Client: The target is the thioredoxin domain of human thioredoxin-related transmembrane protein 1.

Target sequence: RRSNVRVITDENWRELLEGDWMIEFYAPWCPACQNLQPEWESFAEWGEDLEVNIAKVDVTEQPGLSGRFIITALPTIYHCKDGEFRRYQGPRTKKDFINFISDKEW

Starting antibody Fv: VH: QVQLVQSGAEVKKPGASVKVSCKASGYTFDEGAINWMRQAPGQGLEWMGWITPFAGFRTYADKFQGRVTFTLDTSISTAYMELSRLRSDDTAVYYCARQVPILFPPFIFEEIWGQGTLVTVSS VL: DVVMTQSPLSLPVTLGQPASISCRSSQSLLADDGNNLLHWYLQKPGQSPQLLIYLASNRASGVPDRFSGSGSGTDFTLKISRVEAEDVGVYYCMQNLYEPYTFGQGTKLEIK

Consultant: Every structure and outcome here is a prediction, and none rests on measured binding.

Client: What does HC L103F do? I number each chain sequentially, marking antibody residues HC (heavy) or LC (light) and leaving target residues unprefixed.

Consultant: HC L103, in CDR-H3, has no stable target contact. The design probably ranks worse. The new ring lies against S66 and G67, but the salt bridge from HC D30 to R68 disappears, suggesting that the bulk disturbs neighboring loops.

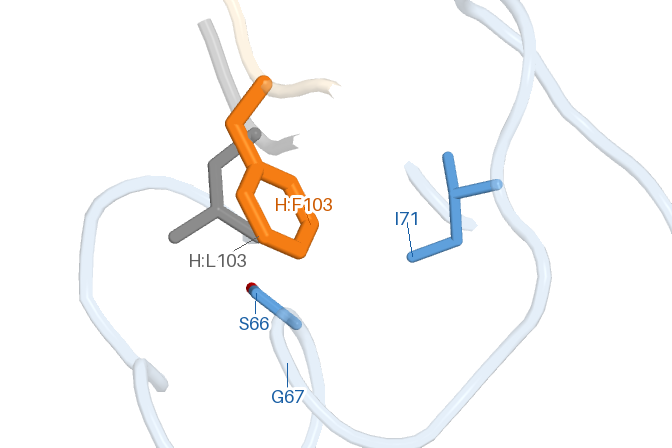
HC L103F near target S66, G67 and I71, with the old side chain gray, the new one orange and target residues blue. Dashes in these pictures mark polar contacts in a single prediction; the description keeps to bonds found in a majority of the models.

Client: What about HC A33I with HC T59W?

Consultant: HC A33 rests on I70, and HC T59 hydrogen-bonds to the F85 backbone. The pair is predicted to weaken binding greatly. No reliable pose emerges, so crowding by either larger side chain is only a guess.

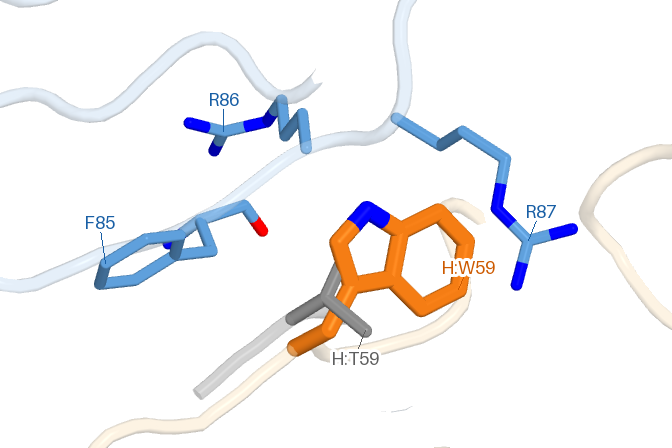
HC T59W beside target F85, R86 and R87.

Client: And HC R58K with LC Y98T?

Consultant: The HC R58 side chain hydrogen-bonds to the backbone of D82 and G83, while LC Y98 touches Q89. Predicted affinity decreases. Threonine still meets Q89, and lysine retains the main-chain pairing with G83 and F85. However, the arginine side chain's hydrogen bonds are gone, which may contribute.

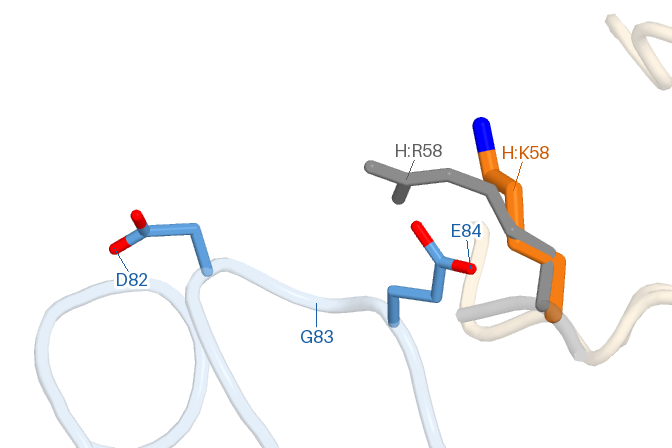
HC R58K with target D82, G83 and E84.

Client: How do HC F57V and LC E99Y fare?

Consultant: HC F57, in CDR-H2, nestles among W13, L16, L17, F69 and F85. LC E99, in CDR-L3, forms a salt bridge with R87. This design is far less likely to bind, by the model. Its placement is uncertain, but reduced hydrophobic coverage and lost charge are both plausible causes.

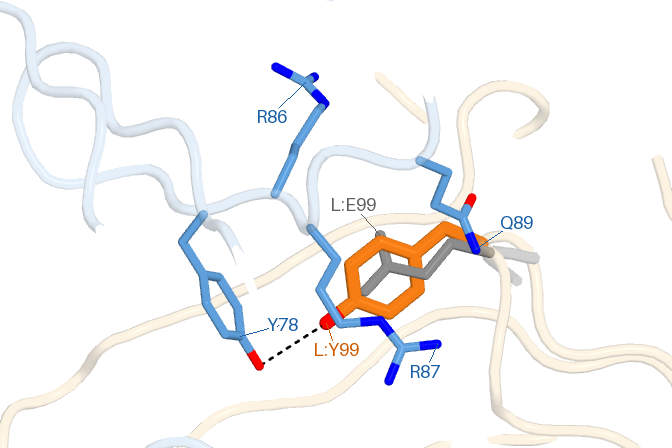
LC E99Y near target Y78, R86, R87 and Q89.

Client: What happens with LC D32E?

Consultant: LC D32, in CDR-L1, touches A32 and pairs with the charge of R92. The mutation is expected to reduce affinity. Glutamate keeps both contacts, yet LC D33 loses its hydrogen bond to the L74 backbone. The extra length may shift the loop.

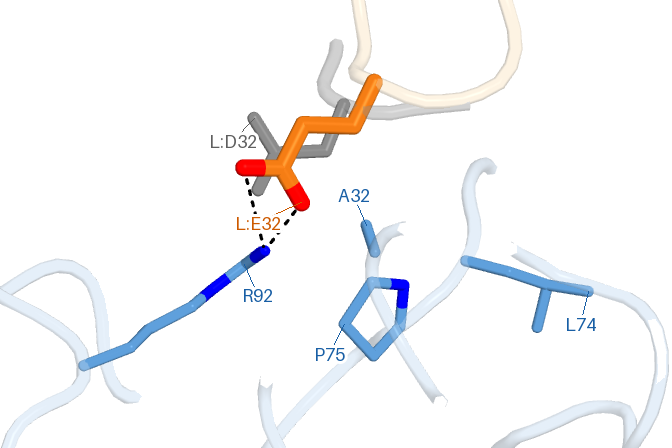
LC D32E with target A32, L74 and R92.

Client: And HC V100L?

Consultant: HC V100 makes no consistent contact with the target. Leucine ranks worse. It only grazes G67, while HC D30 loses its R68 salt bridge and HC R58 its D82 hydrogen bond. New packing elsewhere apparently fails to compensate.

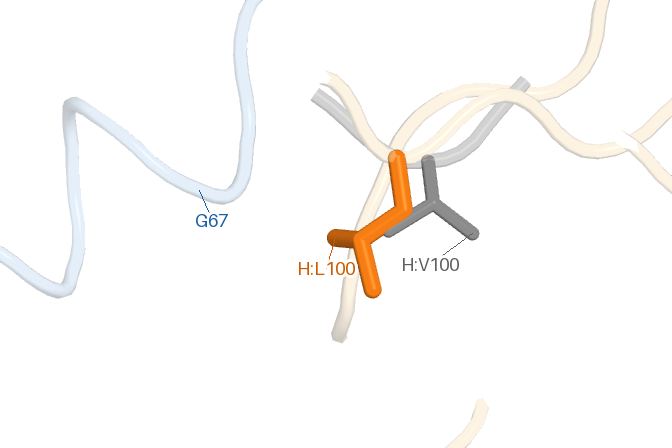
HC V100L near target G67.

Client: What about HC W50D with HC G56Y?

Consultant: HC W50 lies against I70, Y78 and F85, and HC G56 just brushes G83. Predicted affinity decreases sharply, leaving the starting design as the running best. There is no dependable pose. A charge facing hydrophobic residues could be costly, as could a ring replacing glycine.

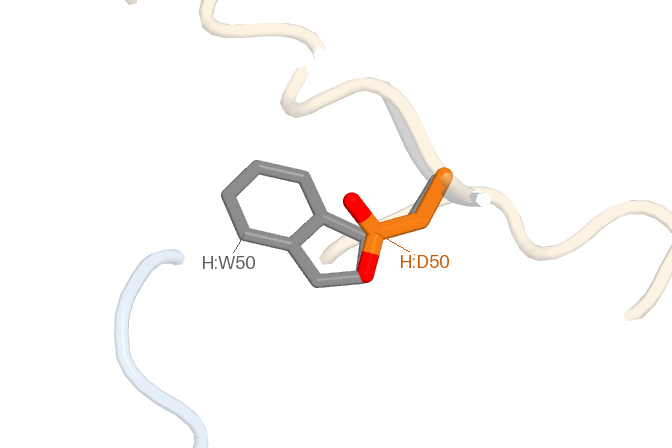
HC W50D, with the earlier binder overlaid on the new pose.

Client: How about HC A33T with LC A31S?

Consultant: HC A33, in CDR-H1, contacts I70, while LC A31 skims A73. This design ranks far better and becomes the running best. Threonine keeps I70 and adds a hydrogen bond to the R68 backbone, whereas serine still only skims A73. Satisfying a backbone polar group may help, but neither mutation is tested alone.

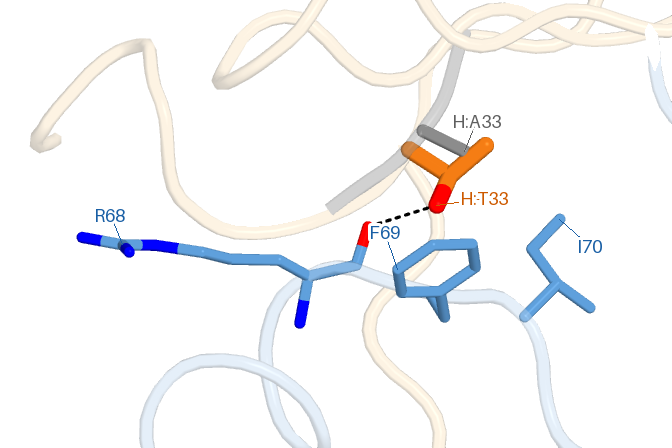
HC A33T beside target R68, F69 and I70.

Client: From there, what do HC T52L and LC N96Q do?

Consultant: HC T52 touches F69, and LC N96 meets T72 through packing and a backbone hydrogen bond. The pair is predicted to strengthen binding slightly, and both carry forward. Each keeps its packing partner, though that hydrogen bond drops out. Leucine may suit the aromatic F69 better than polar threonine does.

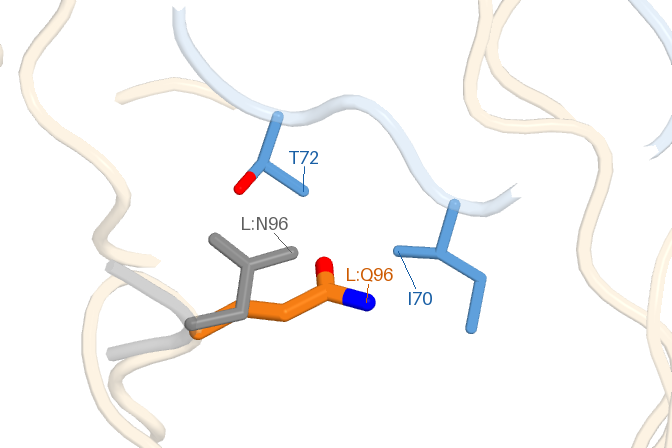
LC N96Q near target I70 and T72.

Client: And HC A55L with HC F57L?

Consultant: HC A55 touches W13, part of the hydrophobic patch that HC F57 covers. The design ranks far worse and cannot be placed reliably. The patch may need a broad ring at HC 57, a small neighbor at HC 55, or both.

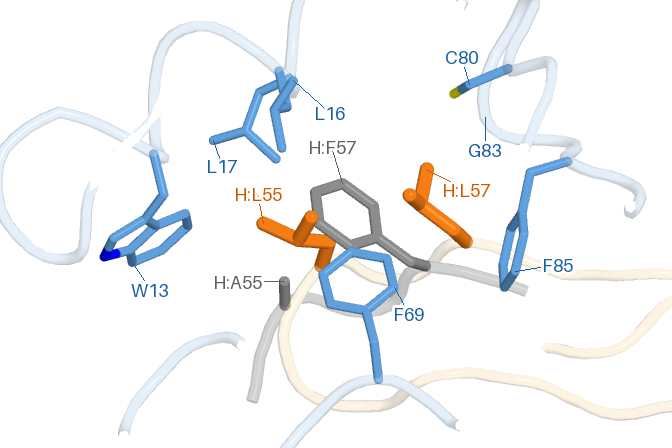
HC F57L and HC A55L among target W13, L16, L17, F69 and F85.

Client: What does LC E99Y do alone?

Consultant: In the running best, LC E99 lies along R87, and its backbone hydrogen-bonds to Q89. Tyrosine is expected to reduce affinity greatly. It keeps both contacts and bonds to Y78, but some packing on A32, I70 and T72 is lost elsewhere. An acid probably suits the positive R87 better than a bulky neutral ring.

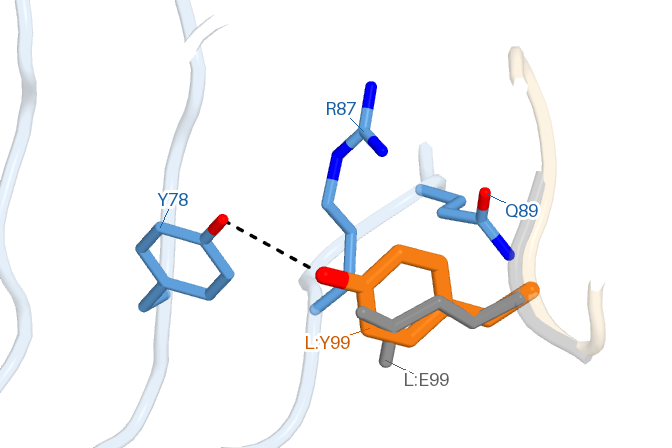
LC E99Y with target Y78, R87 and Q89.

Client: What about HC P101S?

Consultant: HC P101 has only a glancing contact with I71. Predicted affinity increases slightly, giving a new running best. Serine lightly touches S66, F69, I70 and I71, while HC I102 gains S66 and HC G32 recovers a backbone hydrogen bond with G67. Removing proline's constraint may let CDR-H3 settle.

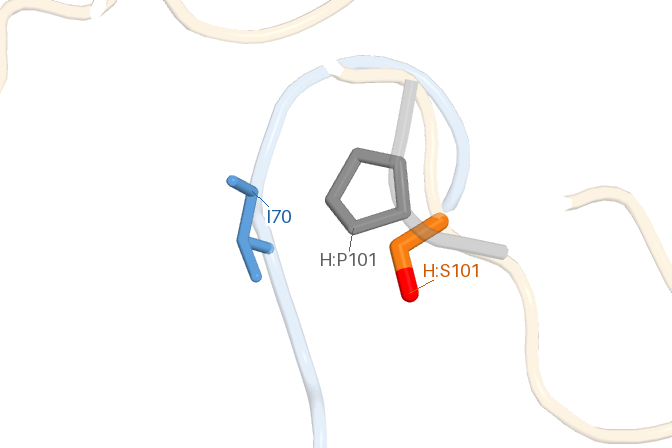
HC P101S beside target I70.

Client: And HC L52I with LC S31A?

Consultant: HC L52 rests on F69, and LC S31 hardly reaches A73. This design is less likely to bind, by the model. Isoleucine adds R68, but HC F54 loses L65 and F69, and the alanine remains peripheral. Either branching near the backbone or the missing serine hydroxyl could be responsible.

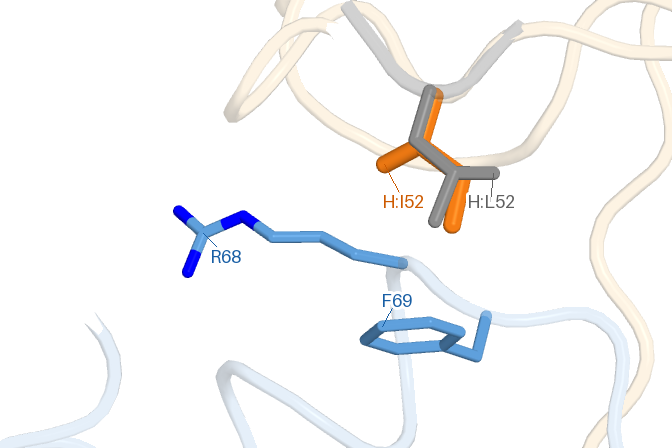
HC L52I with target R68 and F69.

Client: How does HC F104I compare?

Consultant: HC F104 sits against W29 and V59. Predicted affinity is essentially unchanged, so the running best keeps phenylalanine. Isoleucine holds only V59, which suggests that the aromatic contact with W29 is dispensable.

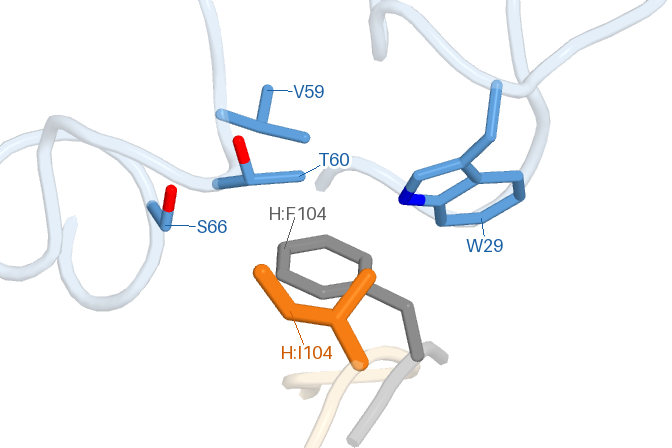
HC F104I near target W29, V59, T60 and S66.

Client: What about HC S101I?

Consultant: HC S101 only brushes S66 and the stretch from F69 to I71. The mutation is expected to enhance affinity slightly and joins the running best. Isoleucine packs against I70, plausibly a better hydrophobic match, while HC D30 and HC L52 gain contacts with R68.

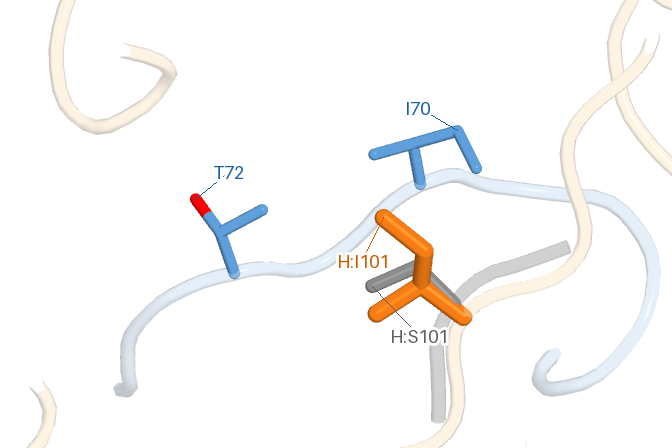
HC S101I beside target I70 and T72.

Client: And HC T33A with HC I102T?

Consultant: HC T33 bonds to the R68 backbone and touches I70, while HC I102 covers S66 and G67. The design ranks about the same and is not kept. Alanine retains only I70, and the new threonine grazes S66 and G67. The contacts don't explain the tie, which cautions against crediting the earlier large gain to HC T33 alone.

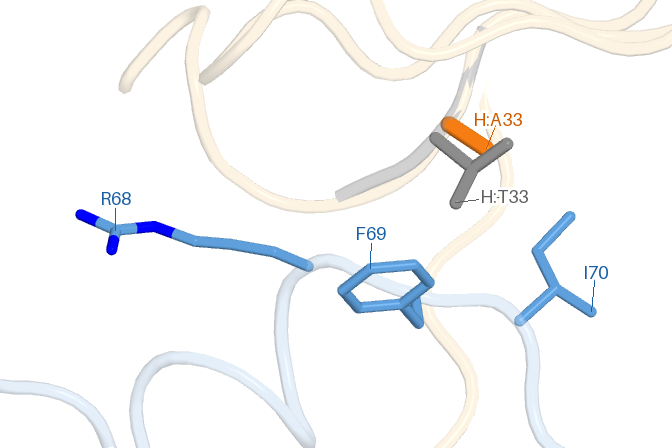
HC T33A with target R68, F69 and I70.

Client: What happens with HC Q99E and LC Q96S?

Consultant: HC Q99 skims I70, and LC Q96 again has both packing and a backbone hydrogen bond with T72. The pair is predicted to weaken binding. Serine trades T72 for a backbone bond to R87, glutamate stays near I70, and several heavy-chain contacts with R68 vanish. Lost packing or a charge beside I70 could be the cost.

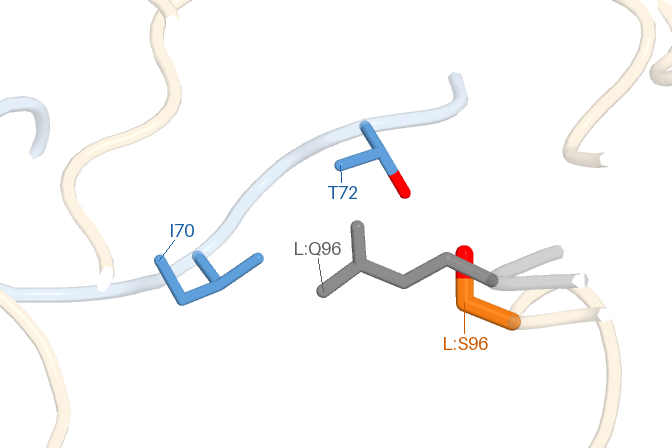
LC Q96S near target I70 and T72.

Client: How about HC I102H with LC Y98S?

Consultant: HC I102 lies over S66 and G67, and LC Y98 against Q89. Predicted affinity decreases. Both replacements make only faint contact, and the backbone bond between HC G32 and G67 is lost, so looser packing is a likely reason.

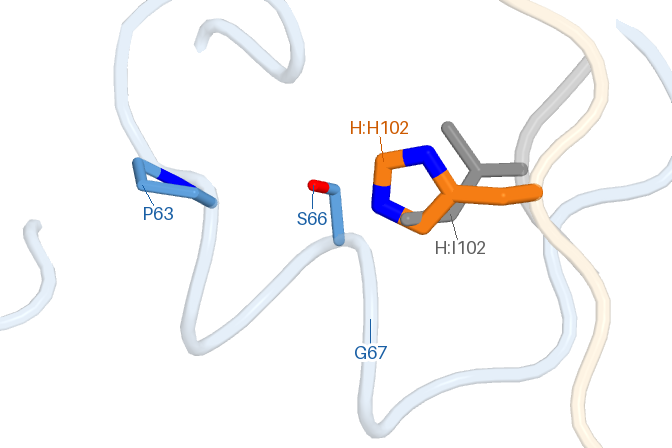
HC I102H near target P63, S66 and G67.

Client: And LC D33Y with LC Q96L?

Consultant: LC D33 hydrogen-bonds to the L74 backbone, and LC Q96 holds T72. The design ranks worse. Leucine preserves the T72 contacts, while tyrosine exchanges the hydrogen bond for packing on A73 and L74. Neighboring LC D32 loses A32 and its R92 salt bridge, perhaps because the ring displaces the loop.

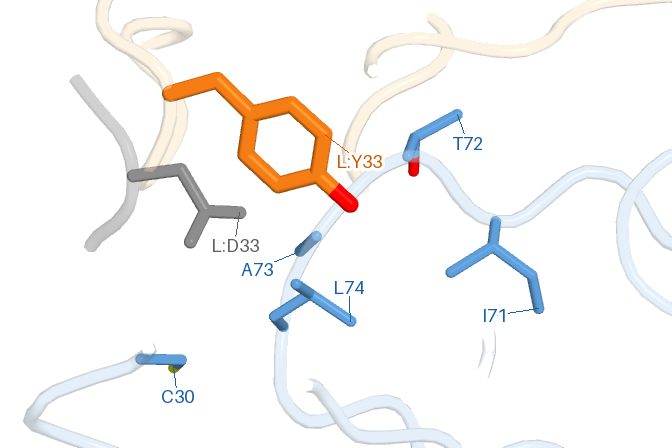
LC D33Y with target T72, A73 and L74.

Client: Which design is best overall?

Consultant: The one carrying HC A33T, HC T52L, HC P101I, LC A31S and LC N96Q. It ranks far better than the start, and its interface is predicted with confidence.

Final sequence: VH: QVQLVQSGAEVKKPGASVKVSCKASGYTFDEGTINWMRQAPGQGLEWMGWILPFAGFRTYADKFQGRVTFTLDTSISTAYMELSRLRSDDTAVYYCARQVIILFPPFIFEEIWGQGTLVTVSS VL: DVVMTQSPLSLPVTLGQPASISCRSSQSLLSDDGNNLLHWYLQKPGQSPQLLIYLASNRASGVPDRFSGSGSGTDFTLKISRVEAEDVGVYYCMQQLYEPYTFGQGTKLEIK

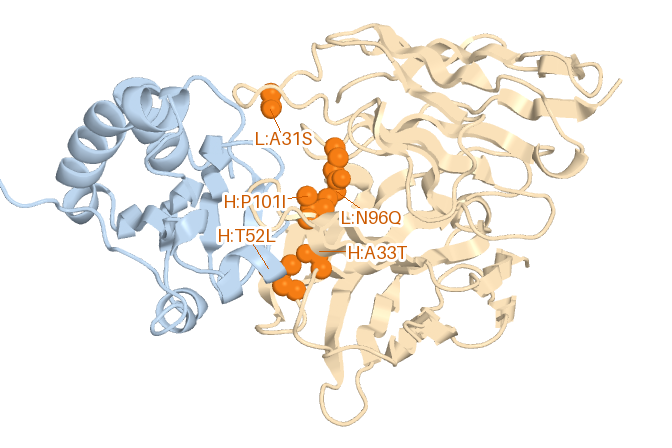
The whole final complex, with the target pale blue, the binder pale orange and side chains that differ from the start as orange spheres.

Client: So what does this target want from a binder?

Consultant: The predictions favor an aromatic CDR-H2, with HC F54 and HC F57 on the patch around W13 and F69, and HC W50 against Y78 and F85. Beside them, HC R58 and HC T59 supply hydrogen bonds to the backbone of D82, G83 and F85.

From S66 to I70, they favor aliphatic side chains at HC 52, HC 101 and HC 102. The largest predicted gain comes with small hydroxyl residues at HC 33 and LC 31 together, though their shares are unresolved. LC Q96 and LC Y98 provide the reach to cover T72 and Q89. Acids face the target's arginines: HC D30 at R68, HC D62 at R86, LC D32 at R92 and LC E99 at R87.

The predictions argue against tyrosine at LC 99, a longer acid at LC 32, and more bulk at HC 100 and probably HC 103. Replacing HC W50 or HC F57 also looks risky, although that evidence comes from paired mutations. HC 104 is more forgiving, accepting either phenylalanine or isoleucine against V59.